The binder covered a patch of helices and adjoining loops on a SufE family protein from Caldithrix, a surface where nonpolar side chains lay among charged ones. The starting design was a 91-residue minibinder that faced it with helices 3 and 4. All structures and effects on binding were computed, and none has been tested by experiment.

Target sequence: MKSIEEIMREIAAGMAFLEPMQRIEYLIDLSKKAKGLPNELRTDENKVYGCASETWLAVQEEDDRMTIATDSEAAIVKGLLQLLEQCFNGHSKEEIVSVDGQRVLDTVGLGGSLSNRRMNGFASAIEKVQRQLRERIELEKKQLH

Starting binder: MSEEEKRKKLFKVLIEIIEKLKKAIKKNPEKYKELEELKEELDKYVESGDITPEVKDEIFDLLEDFLEKYGIDNKEAKKLLLEILEPLRKL

The predicted pose of the binder on its target:
Amino acid sequence: MKSIEEIMREIAAGMAFLEPMQRIEYLIDLSKKAKGLPNELRTDENKVYGCASETWLAVQEEDDRMTIATDSEAAIVKGLLQLLEQCFNGHSKEEIVSVDGQRVLDTVGLGGSLSNRRMNGFASAIEKVQRQLRERIELEKKQLH
Amino acid sequence: MSEEEKRKKLFKVLIEIIEKLKKAIKKNPEKYKELEELKEELDKYVESGDITPEVKDEIFDLLEDFLEKYGIDNKEAKKLLLEILEPLRKL
């Protein structure tokens, strides 16, 4: 399985081949193909605060592998979240929290190629994921002594 | 002219470009000429360096909202939007 860093490099390399308009179109196309979240998972608990648009994420763990599912009413943010899923899904929570969230933001968000509103929403989603996973790791440490 | 008056004028030009793009999606050559004239007005602000980071971000936000809502499948409209976005990213 590829490392998170290797996946990030592949995403950045793919984006580098695109003209600026094409990058935005690519994100919008990703959003159209995204599964999204069923309505019952669009809860206040799953809501990403700090996004101007309605945005949700839910995390599940099975056999020490994380599955992050996301949705947003803003197509560009929804597309960025699909790239976040590609980076993190299938990895352990320890692997995900070890990655610098700012580096994910810079790599996937293309160094500020998008408005601050979109980038801030994406940053909030990254922070929410990593915060929830750190909390789970700390709870597991307390249980082990 | 005050910084606020320059910002309002720039936003007026940008809003007019967006409104003309909406109509031009229906294939009207006269609208594309009007868009190019409005683009030349915008270029004066970009070339002068009068655009602040906050105004630049608001312009990106408006263009991103337009692309999310309407999409672009017209070559001339897409080219014009690219010509707006490229210089702004580099400021």

Mutations were always in the binder. Each design was built on, and compared with, the best one so far, called the template.

## Design 1: E64P/L67V

Introducing E64P/L67V was predicted to lower binding sharply. On helix 3, E64 had hydrogen-bonded to the target's S115 and formed a salt bridge with its R118, while L67 lay against its M21 and I24. The variant had no reliable binding pose. Proline lacks a backbone NH and may have disrupted the helix, though valine could also have contributed.

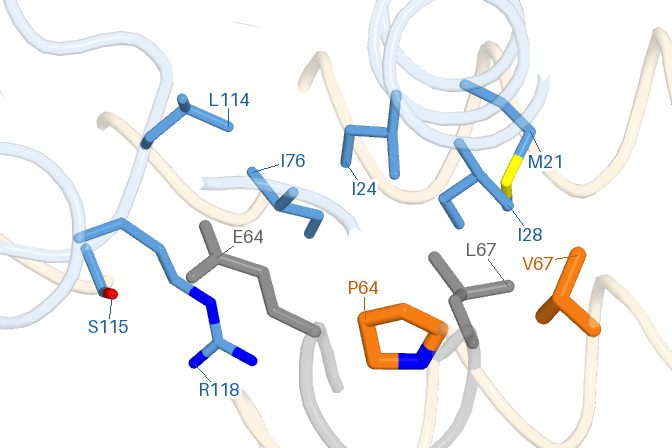
E64P/L67V overlaid on the template's pose near target M21, I24, S115 and R118, with old side chains gray, new ones orange and target residues blue. Throughout, dashed lines are the polar contacts of just the one model drawn; the text goes by what most predictions agree on, which may be fewer bonds.

## Design 2: G71A

The binder was altered by G71A, and its modelled grip loosened. G71, on helix 3, had made no consistent contact with the target, so lost contacts could not explain why the variant's placement became uncertain.

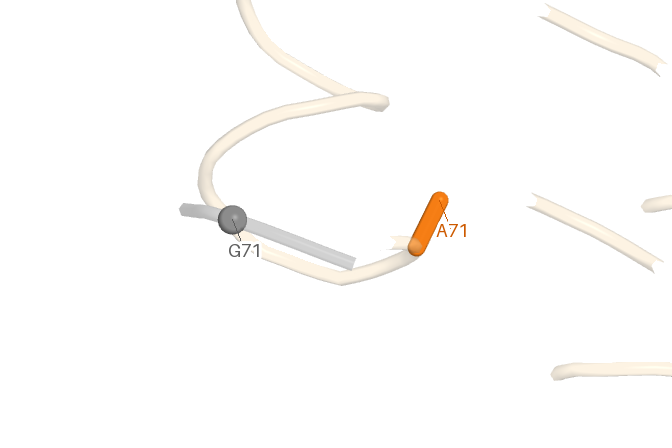
G71A overlaid on the template's pose, with no target residue close enough to draw.

## Design 3: D61R

After D61R, the predicted affinity was much lower. D61, on helix 3, had formed salt bridges with the target's R117 and R118. Reversing its charge probably turned attraction into repulsion, and no dependable pose emerged.

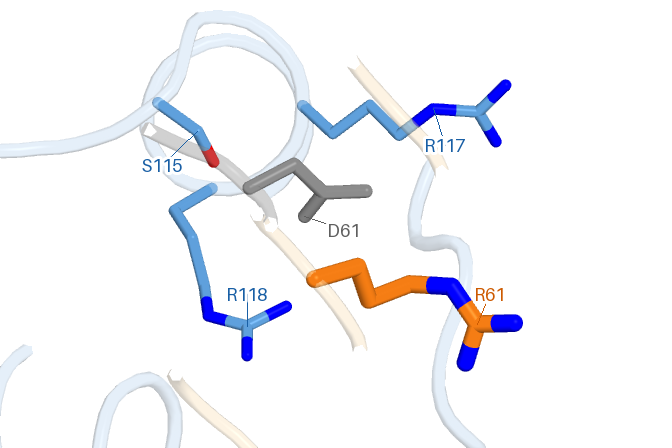
D61R with target S115, R117 and R118.

## Design 4: E64P

If I had to sum up the prediction for E64P, it would be "much worse". Even with L67 retained, the binder could not be placed with confidence. Proline gave up glutamate's bonds to the target's S115 and R118, and probably distorted helix 3 in the middle of the interface.

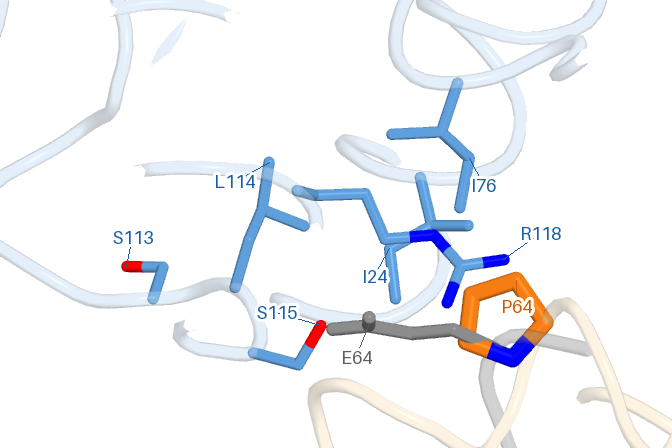
E64P overlaid on the template's pose near target I76, L114, S115 and R118.

## Design 5: L67F/K78P

Introducing L67F/K78P was expected to weaken binding greatly. L67 had touched the target's M21 and I24, and K78, on helix 4, had paired with its E25. No convincing pose remained. Either a crowding ring or a proline within the helix could have been responsible.

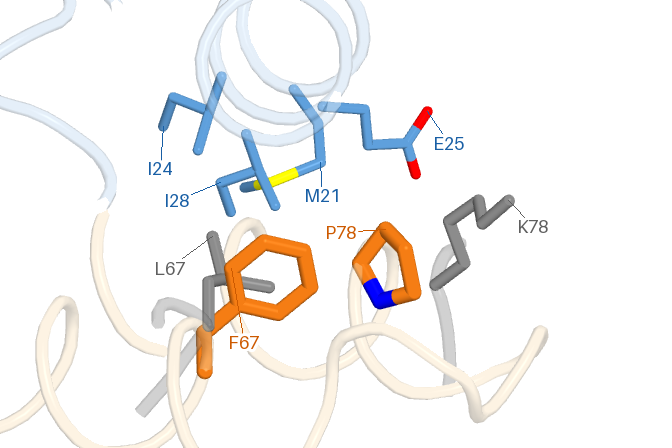
L67F/K78P with target M21, I24, E25 and I28.

## Design 6: E68F/L82W

The binder was altered by E68F/L82W, and its predicted hold became far weaker. E68, on helix 3, had hydrogen-bonded to the backbone of the target's I76 and paired with its R118. L82, on helix 4, had rested on its M21. Phenylalanine could replace neither polar interaction, and tryptophan may have been too bulky. The pose was unresolved.

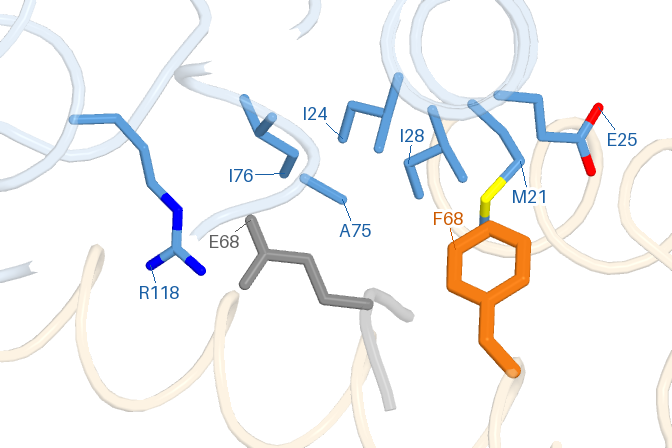
E68F overlaid on the template's pose near target A75, I76 and R118.

## Design 7: E68Y/R89V

After E68Y/R89V, the computed affinity was lower, with no trustworthy pose. Tyrosine removed the charge that E68 had offered the target's R118, while valine shortened a helix 4 side chain that had reached its P20. The two effects could not be separated.

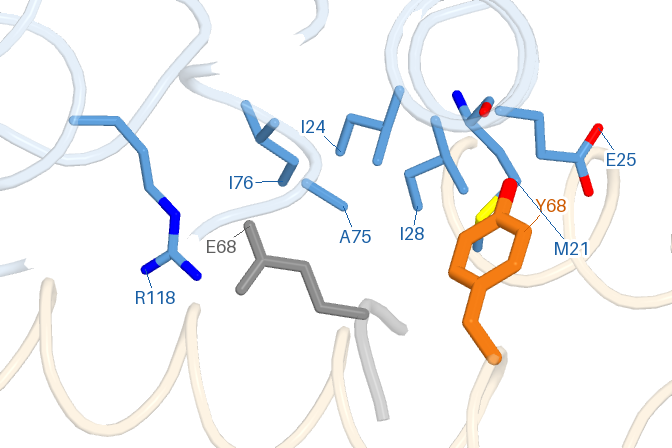
E68Y overlaid on the template's pose near target A75, I76 and R118.

## Design 8: D57E/E64D

In brief, D57E/E64D was predicted to be much worse. D57, on helix 3, had hydrogen-bonded to the backbone of the target's N116, and E64 had reached its I76, L114, S115 and R118. Both charges survived, yet the pose became uncertain, suggesting that side-chain length mattered at one or both positions.

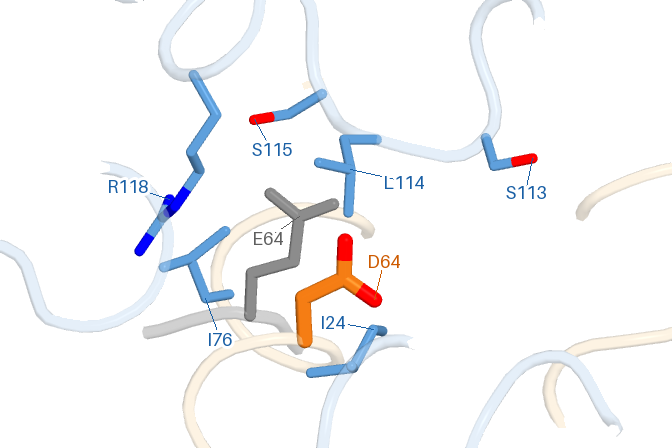
E64D overlaid on the template's pose near target I76, S115 and R118.

## Design 9: D65E/E86Q

Introducing D65E/E86Q lowered predicted binding severely and left no reliable pose. D65, on helix 3, had paired with the target's R117 and R118, and E86, on helix 4, had sat near its like-charged E19. Glutamine should have eased that repulsion, so the longer acid at 65 was a plausible but unproven cause.

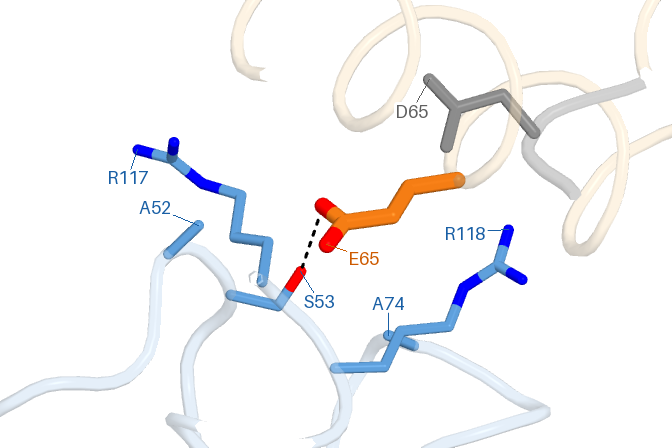
D65E with target A74, R117 and R118.

## Design 10: R89F

The binder was altered by R89F, and its modelled grip loosened greatly. R89 had lain against the target's P20, whereas the variant found no dependable placement. Aromatic rings often pack well on proline, so that contact alone did not explain the loss.

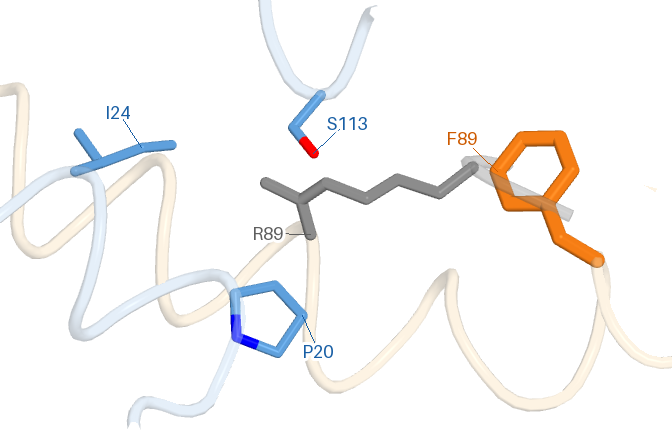
R89F overlaid on the template's pose near target P20, I24 and S113.

## Design 11: E64L/R89H

After E64L/R89H, the predicted affinity was higher, and this design became the template. L64 gave up glutamate's polar bonds and packed against the target's I24, I76 and R118. H89 touched the target's M21 as well as P20.

The pose shifted. The binder's L67, L82 and E86 gained contacts with the target's I28, E25 and M21, respectively, while its D57 left the target's S115 and N116. Leucine probably suited the nonpolar surroundings of position 64, but neither mutation was tested alone.

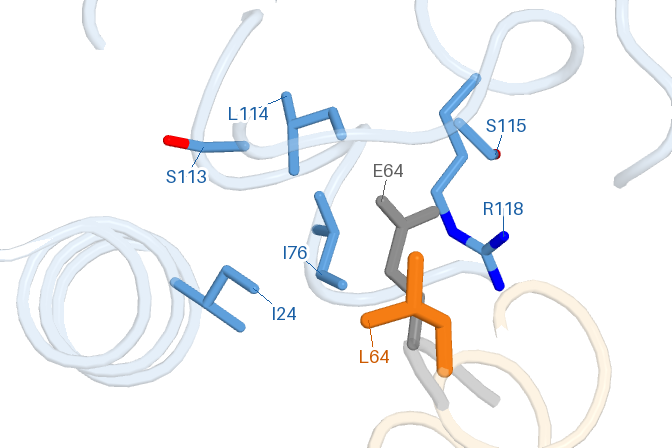
E64L with target I24, I76, L114 and R118.

## Design 12: E68D

If I had to sum up E68D in a word, the prediction would be "better". D68 kept the salt bridge to the target's R118 and the hydrogen bond to its I76 backbone, and added hydrogen bonds with its A75 backbone. These target residues lay at the start of a helix, where a short carboxylate could plausibly cap exposed NH groups.

The binder's L64 also gained contact with the target's S115 and a backbone hydrogen bond to its R118. E68D was carried forward.

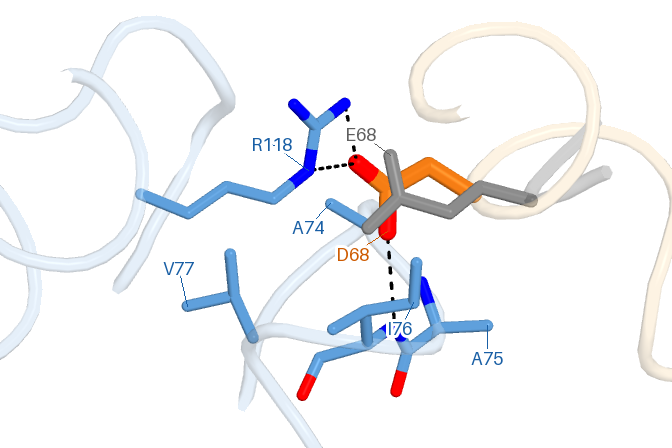
E68D with target A74, A75, I76 and R118.

## Design 13: L67P/K78R

Introducing L67P/K78R was predicted to reduce binding steeply. L67 had packed on the target's I28, and K78 had formed salt bridges with its E25 and D29. The variant had no credible pose. Arginine preserved the charge, making proline within helix 3 the likelier cause.

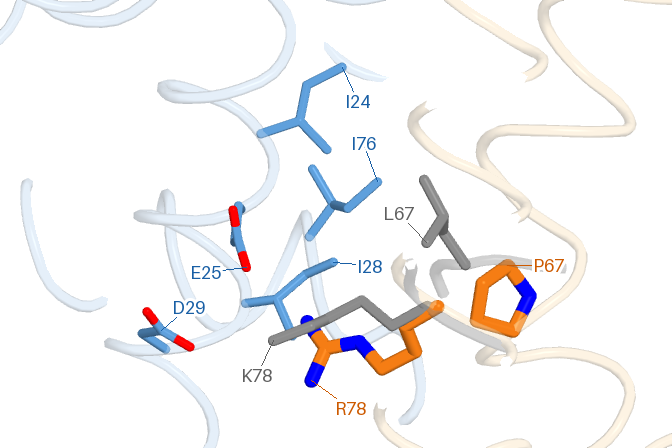
L67P/K78R overlaid on the template's pose near target E25, I28 and D29.

## Design 14: I72P

The binder was altered by I72P. Its modelled grip tightened, and the mutation joined the template. I72 had touched the target's S31, K32 and A75, and P72 kept the last two while exchanging S31 for I28. At the end of helix 3, proline probably supplied a compact nonpolar surface without interrupting the helix.

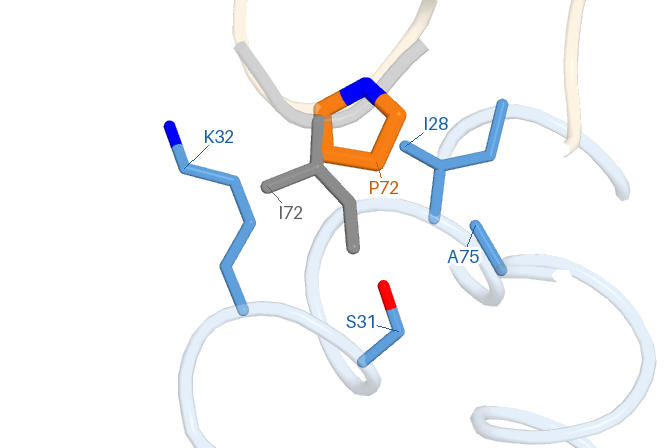
I72P with target I28, S31, K32 and A75.

## Design 15: D68L

After D68L, the expected affinity was far lower, and the pose was undetermined. Leucine resembles aspartate in shape, but its side chain could neither hydrogen-bond to the backbone of the target's A75 and I76 nor pair with its R118. This suggested that the site needed the carboxylate itself.

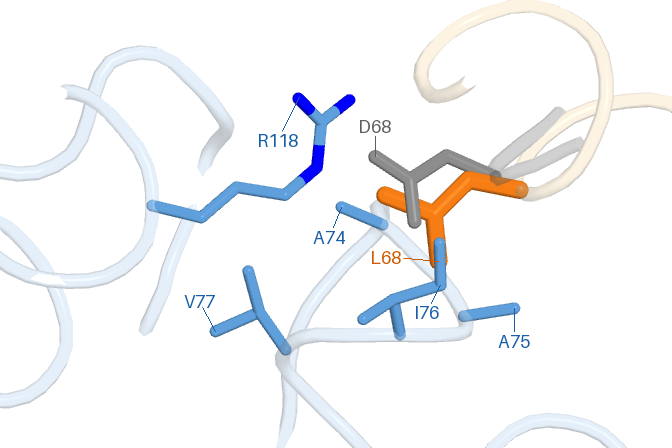
D68L overlaid on the template's pose near target A75, I76 and R118.

## Design 16: F60Y/K78M

In a word, F60Y/K78M was predicted to be better, and both mutations were kept. F60, on helix 3, had packed against the target's S113, L114 and S115. Y60 touched only S113 but hydrogen-bonded to its backbone, while the binder's L64 gained contact with the target's L114.

M78 lost lysine's salt bridges to the target's E25 and D29 yet still packed on its E25 and I28. Exposed salt bridges often contribute little, so the new hydrogen bond, the more nonpolar packing or both may have outweighed them.

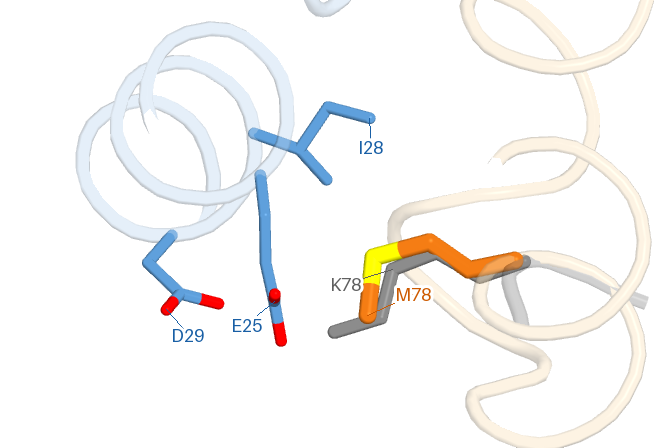
K78M with target E25, I28 and D29.

## Design 17: E76D

Introducing E76D left predicted binding about the same, and the template was retained. Neither acid at this helix 4 position made steady contact with the target, which probably explained the indifference.

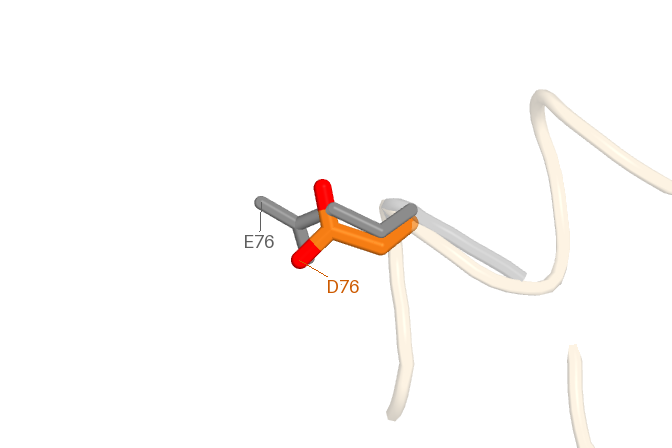
E76D, with no target residue close enough to draw.

## Design 18: D61Y/D68Y

The binder was altered by D61Y/D68Y, and its computed hold weakened drastically. D61 had bonded to the target's S115, R117 and R118, and D68 to its A75, I76 and R118. Replacing two small acids with large neutral rings probably dismantled this network, and no reliable pose was found.

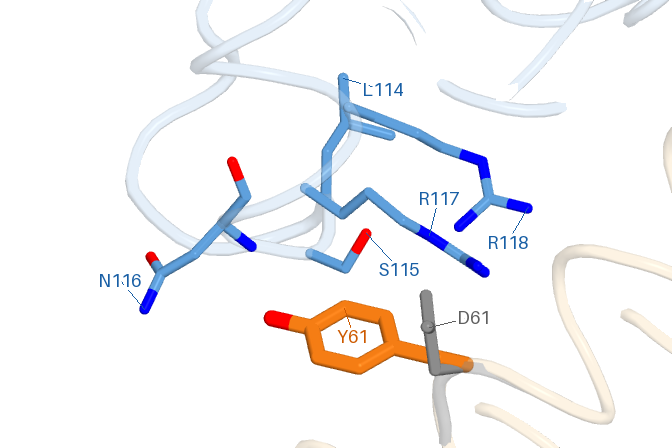
D61Y overlaid on the template's pose near target S115, R117 and R118.

## Design 19: D65N/D68E

After D65N/D68E, the predicted affinity was much lower. N65 made hydrogen bonds to the target's R117 and R118 in place of salt bridges. E68 still paired with R118 but lost the hydrogen bonds to the target's A75, and the binder's L64 lost its backbone bond to R118. Reversing the favorable E68D probably hurt, and the missing charge at 65 may have added to the cost.

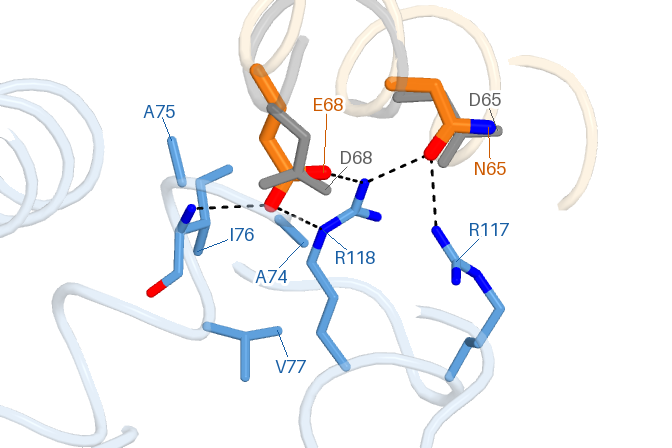
D65N/D68E with target A75, I76, R117 and R118.

## The final design and the target's preferences

The best binder was design 16, carrying F60Y/E64L/E68D/I72P/K78M/R89H. It was predicted to bind far better than the starting design, with a confidently modelled interface.

Final binder: MSEEEKRKKLFKVLIEIIEKLKKAIKKNPEKYKELEELKEELDKYVESGDITPEVKDEIYDLLLDFLDKYGPDNKEAMKLLLEILEPLHKL

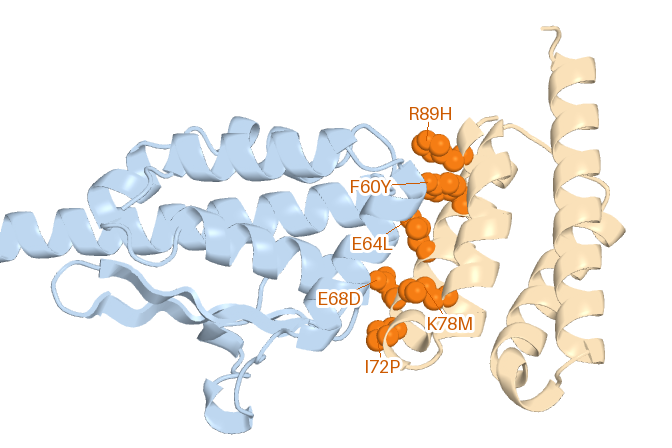
The whole final complex, with the target pale blue, the binder pale orange and side chains that differ from the start as orange spheres.

The predictions favored aspartates at binder positions 61, 65 and 68, gathered around the target's R117 and R118. The evidence was clearest at 68, where the short acid also bonded to the backbone of the target's A75 and I76.

Beside that cluster, they favored nonpolar packing, with the binder's L64 against the target's I76 and L114, and its L67, P72 and M78 around the target's I28. The binder's L82, L85 and H89 covered the target's M21, and its Y60 hydrogen-bonded to the target's S113. Y60, L64, M78 and H89 arrived in pairs, so their individual worth remained uncertain.

The predictions argued against removing or reversing the clustered negative charges, lengthening the acid at 68, placing phenylalanine at 89 or alanine at 71, and putting proline inside either contact helix, although it was favored at the end of helix 3.